# Mutating a minibinder against a Bacteroidota HAD hydrolase

The target is a HAD hydrolase family protein from Bacteroidota.

Target sequence: MSFFKDGITVVKAFLFDVDGVLSMDVSPLDGDGDPVRTANIKDGYAIRRALSAGYAVGIITGGTQKRVELRYRKLGVRHFYDNTQDKTVCLDDFLKKTGLDQDHILYMGDDLPDFPVMTRVGIPACPADAVPEIKAVARYVSDRKGGHGCVRDVIEQVMRAQDQWTPIPGSPNQAF

Starting binder: MSEEQERFLTIVLGMATERLAFAYEKYVESGGEDPFARIVLEEALRSFASKLARKLREEAEARR

Backbone model:
């Protein structure tokens, strides 16, 4: 029996990397020589739905991008960690602030800096184009590439498995 | 122990078991010569042992 389908029923929080997950890993450069980060609109809707339903959502990125922070704070994300060389420090802070067991967390990452967090969380996941080492530790490999809906893919699967995805008219926690 | 807690621990241990089995298969496929596969296996073993110990401890406490 595959425990992945059972495992997503106990997820209470999502943590996402930005580059190669929420944002495409190939994009134009800006005036400072940094890649312009992208946003997937369907991912944004899924994040809003998760927050409305009571899931915790956090973002952990090694980079610093003020427009990225602004976007996700506008969606309601309160746990935004940037400019880190050690993502496990951010994971520890997230666990402290939410009071959650790390086995309640789904983390999606795509590259080697994500590896230490992905060995600890309950559901390590990755997009279709993650590097081979990350695919080897992931419990779920999305059919979607980074920046192309892999975030909504995992949010929707978790929320459907918990009977929280389908909108209920008039519901404060499952509205459109 | 509640049914919800028992279910949670069962699921978490089941996933750790699958992760350990998969990590071992990859380690064997590498002939024991891939340091990355070894690191993954060692972490999977620690995770499994920790989760099993937790489940057994909770079961014992539930029988008091």

All structures and effects here come from comparing predicted complexes, not from measurement.

## 1. M15I

Binder M15, on helix 1, lies against target F3, G7, I123 and R139, with a backbone hydrogen bond to R139. With M15I in place, the binder is predicted to bind far worse.

Of those partners, isoleucine keeps only F3, although binder R19 gains a hydrogen bond to the target M118 backbone. A side chain branched so near the helix probably fits this site poorly.

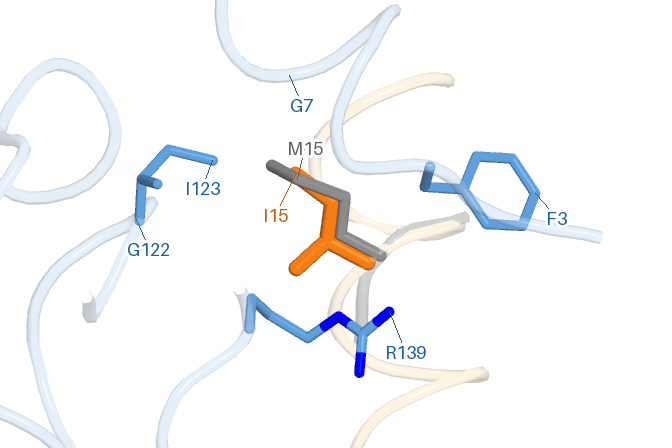
M15I, with the old side chain in gray, the new one in orange, and target F3, G7, I123 and R139 in blue. Each close-up shows one of several predicted models, with close polar atoms joined by dashes; a bond that most other predictions lack is treated as absent in the text.

## 2. M15E

M15E puts a carboxylate where the methionine meets target F3, G7, I123 and R139. The calculation flags a large loss of affinity.

No reliable placement emerges, so there are no contacts to interpret. Partly burying a charge beside F3 and I123 may be the cost. M15 stays.

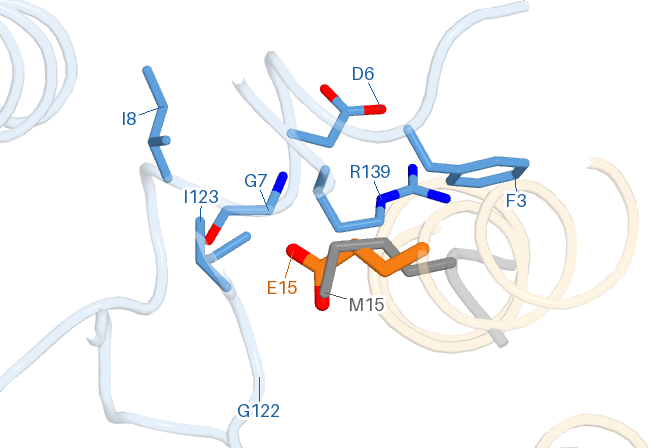
M15E laid onto the parent's pose, near target F3, D6, G7, I123 and R139.

## 3. E18W

Binder E18 touches target F3, hydrogen bonds to its backbone and forms a salt bridge with R139. The E18W variant shows much poorer predicted binding.

Tryptophan rests against target M1 and R139 but replaces neither polar interaction, and binder R7 loses its hydrogen bond to target T9. Bulk seems a poor substitute for a well-placed carboxylate.

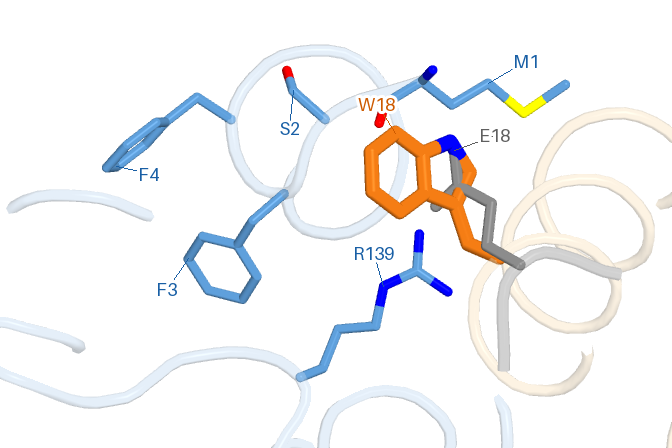
E18W beside target M1, F3 and R139.

## 4. R7P

R7P replaces the helix 1 arginine that hydrogen bonds to target T9. Put simply, the binder is expected to hold less tightly.

Proline makes no lasting contact with the target. The missing bond probably matters, and proline, lacking an amide hydrogen, may also unsettle the helix.

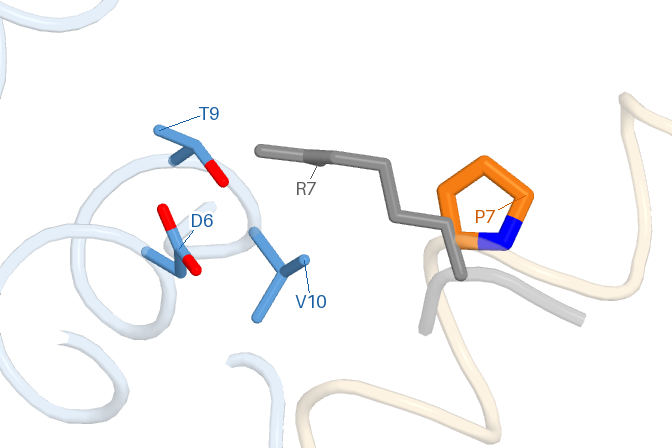
R7P near target D6, T9 and V10.

## 5. R7Y

R7Y exchanges the same arginine, the partner of target T9, for an aromatic residue. Set against the parent sequence, its computed binding is far inferior.

The complex is too uncertain to show why. Taken with proline, the result suggests that this position suits a long, flexible hydrogen bond donor. The starting design remains the parent sequence.

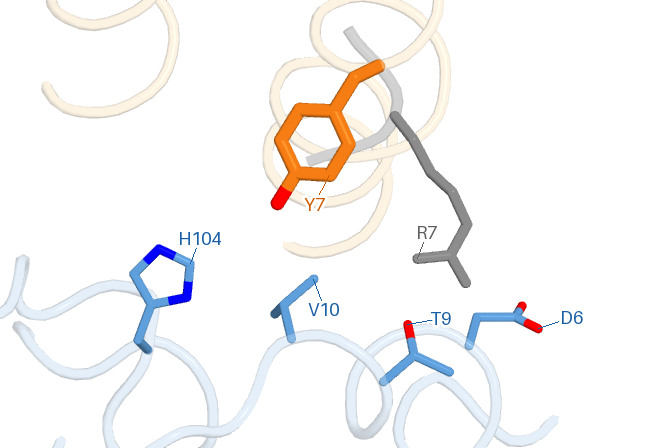
R7Y with target D6, T9, V10 and H104.

## 6. A37L

Binder A37, on helix 2, has no consistent contact with the target. With A37L in place, the binder is predicted to bind better, and this becomes the parent sequence.

Leucine just grazes target A136. Elsewhere, binder F8 gains contact with target D101, while binder M15 loses its backbone bond to target R139 and binder V40 leaves target V137. Leucine may extend the hydrophobic face or adjust how the helices sit, but these mixed changes do not clearly explain the gain.

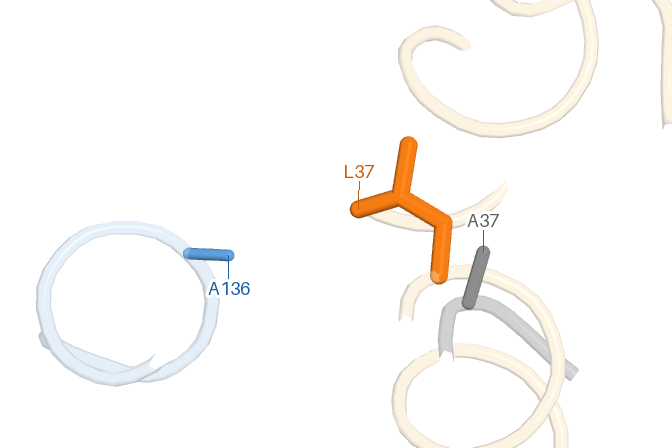
A37L next to target A136.

## 7. R19D

Binder R19 hydrogen bonds to the backbone of target V121 and G122 and leans on P124. For the charge reversal R19D, the prediction flags a large drop in affinity.

Aspartate instead forms a salt bridge with target R139. Binder M15 regains its contacts with R139, and binder I11 reaches target V10. These additions apparently cannot replace arginine's reach and its ability to donate hydrogen bonds to backbone carbonyls. R19 is kept.

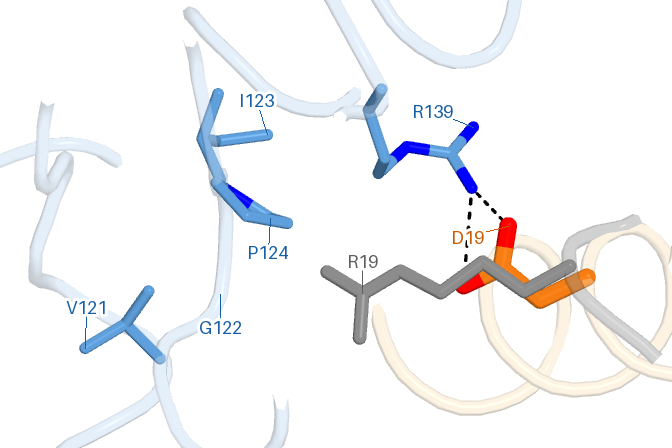
R19D among target V121, G122, P124 and R139.

## 8. E43S

Binder E43, on helix 2, rests against target T119. The E43S variant shows essentially unchanged predicted binding and is not carried forward.

Serine still touches T119, so neither length nor charge seems essential. On helix 1, E18 gains a hydrogen bond to the target S2 backbone, and R19 trades the backbone of target G122 for that of M118.

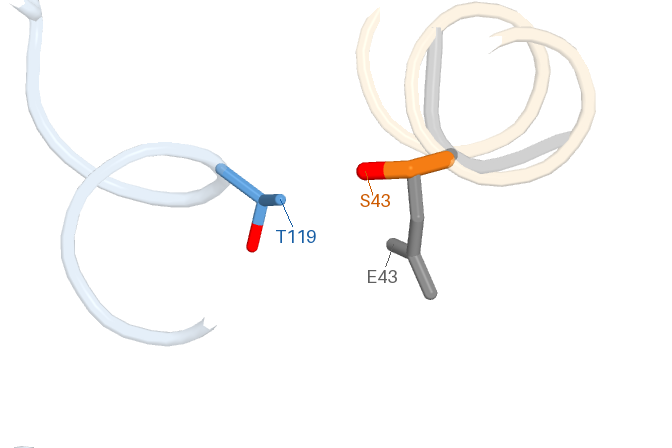
E43S beside target T119.

## 9. R54L

R54L places a hydrophobic residue where the binder's helix 2 forms a salt bridge with target D101. In short, the modelled binder grips less tightly.

Leucine finds no stable partner, and binder F8 also loses touch with D101. This acidic part of the target probably favors a positive charge opposite it, and R54 stays.

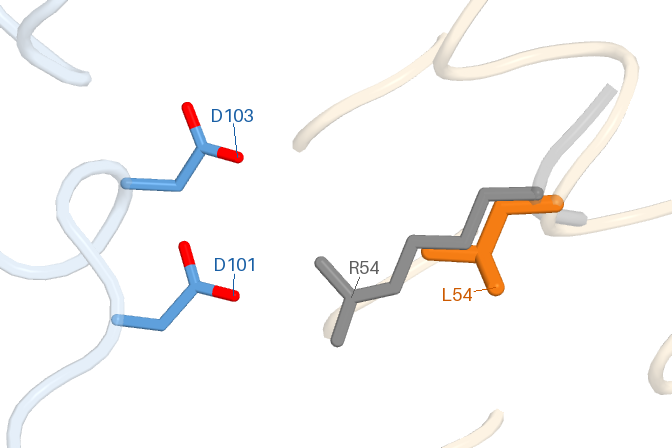
R54L with target D101 and D103.

## 10. S47Y

S47Y enlarges a helix 2 serine that makes no persistent contact with the target. Compared with the parent sequence, its predicted binding is superior, and it is carried forward alongside A37L.

Tyrosine hydrogen bonds to target D103. Along the same helix, V40 gains contact with target A136, E43 with target F115, and K51 with target D103. The ring likely carries a hydroxyl across a gap that serine cannot span, helping the helix settle.

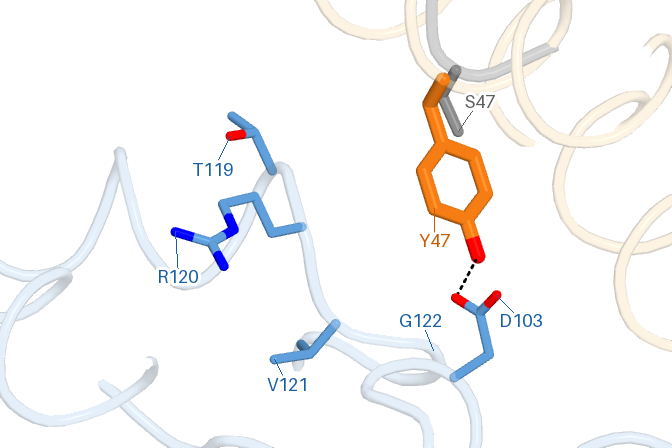
S47Y near target D103, T119, R120 and V121.

## 11. M15N

In the current parent sequence, binder M15 contacts target F3, G7 and I123. With M15N in place, the binder is expected to bind about as well, and methionine is retained.

Asparagine touches G7 and hydrogen bonds to its backbone. Binder I11 moves from target D6 to G7 and V10, and binder R19 adds a bond to the target M118 backbone. These gains may offset the lost packing. The site therefore seems not to require a hydrophobe, and the earlier losses may reflect branching and charge, though they arose in a different parent sequence.

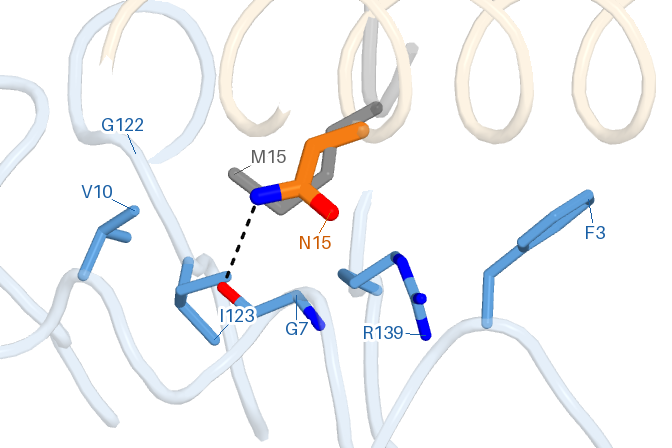
M15N among target F3, G7, V10 and I123.

## 12. Y47D

Y47D replaces the binder tyrosine that hydrogen bonds to target D103. The model flags a steep loss of affinity.

Aspartate makes no sustained contact. Binder R19 also loses target V121 and P124, and binder V40 loses target A136. The side chain is probably too short, and repulsion from D103 may add to the penalty. Y47 remains.

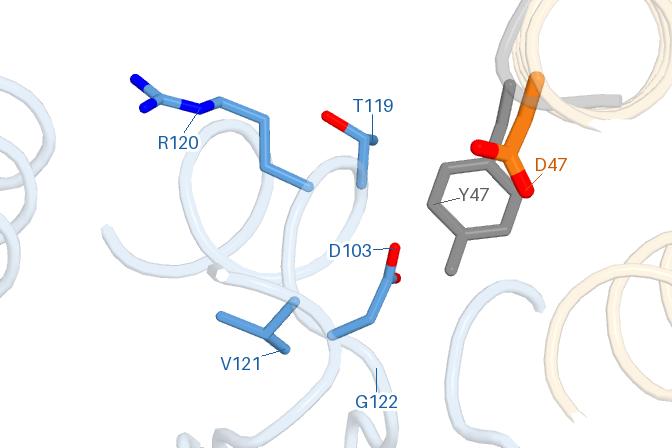
Y47D with target D103, T119, R120 and V121.

## 13. E29A

Binder E29, on helix 1, has no regular partner on the target. The E29A variant shows about the same computed binding and is not adopted.

Alanine does not engage the target either, as one would expect of a position outside the interface.

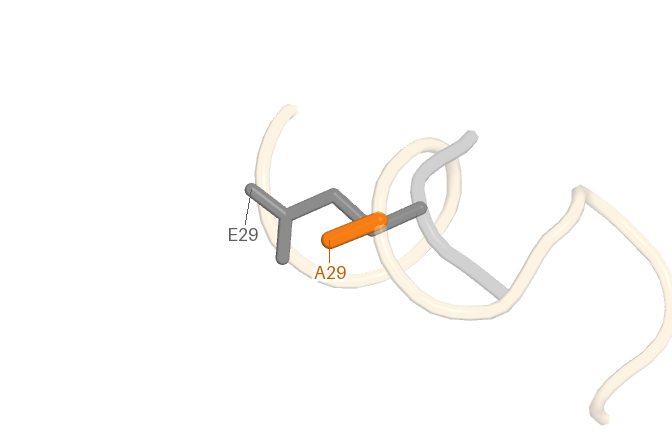
E29A, with no target residue close enough to draw.

## 14. F22A

F22A removes a helix 1 ring that only brushes target R139. Put simply, the binder is predicted to stick far less tightly.

The variant has no dependable docked arrangement, and so light a contact hardly explains the loss. The ring may support the binder's own fold or position its neighbors. F22 is kept.

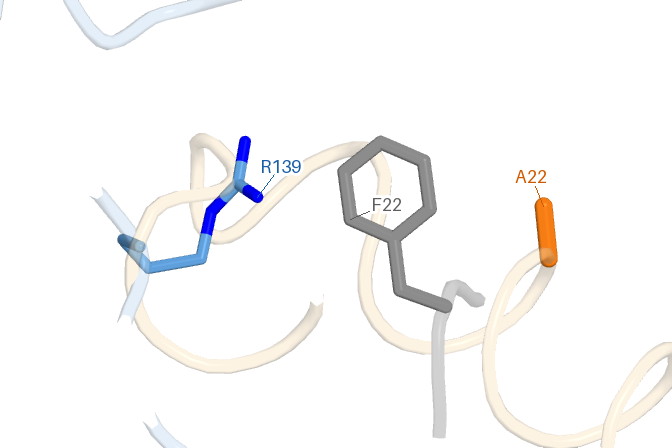
F22A laid onto the parent's pose, beside target R139.

## 15. Q5R

Q5R adds a positive charge early in helix 1, where glutamine has no steady hold on the target. Against the parent sequence, its modelled binding is stronger, so Q5R joins A37L and S47Y.

Arginine only skims target D101, while binder R54 gains a salt bridge with target D103. Better charge complementarity with this acidic patch is a plausible reason.

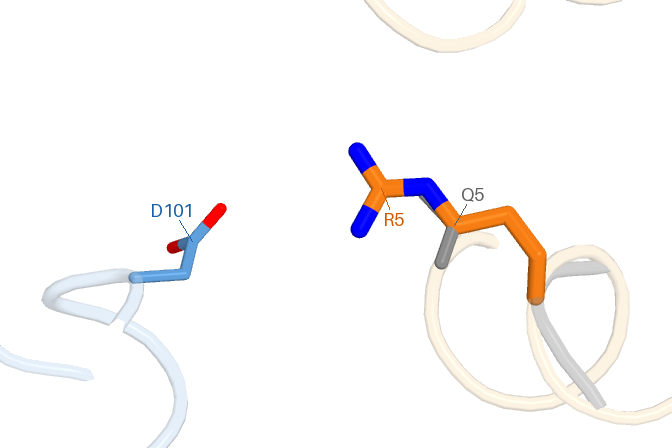
Q5R near target D101.

## 16. E43Q

Binder E43 now lies against target F115 and T119. With E43Q in place, predicted binding is about the same, and the parent sequence stands.

Glutamine preserves these contacts. As with serine, the charge appears dispensable.

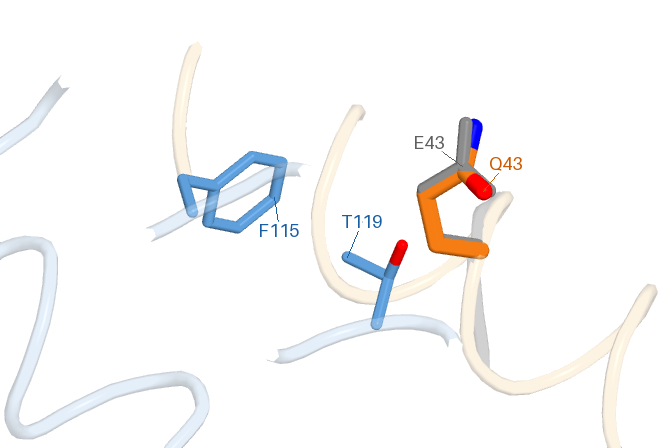
E43Q beside target F115 and T119.

## The final design and what the target wants

The best design is Q5R/A37L/S47Y. It is predicted to bind far better than the start, with a confidently modelled interface.

Final sequence: MSEERERFLTIVLGMATERLAFAYEKYVESGGEDPFLRIVLEEALRYFASKLARKLREEAEARR

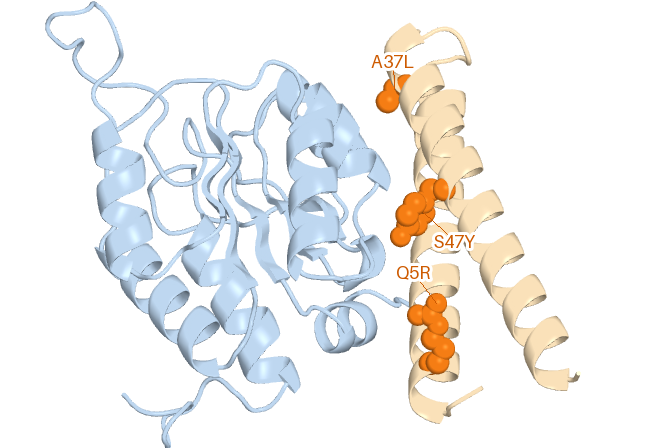
The final complex, with the target in pale blue, the binder in pale orange and the Q5R/A37L/S47Y side chains as orange spheres.

The predictions favor positive charges and hydrogen bond donors facing target D101 and D103: binder K51, R54, nearby R5 and the long-reaching Y47. Leucine at 54 and aspartate at 47 are disfavored.

On helix 1, they favor specific polar partners: R7 for target T9, E18 for target R139 and the F3 backbone, and R19 for the target V121 and G122 backbone. Proline or tyrosine at 7, tryptophan at 18 and aspartate at 19 all lower predicted binding. Position 15 accepts methionine or asparagine, whereas isoleucine and glutamate fare badly. F22 is worth keeping despite its slight contact.

Hydrophobic binder residues supply much of the remaining interface, with F8, I11 and V12 against the region of target D6, V10 and D103, and F36, I39 and V40 around target F115, although none was mutated. Beside that second cluster, the predictions prefer leucine to alanine at binder position 37, while positions 29 and 43 tolerate the neutral replacements tried.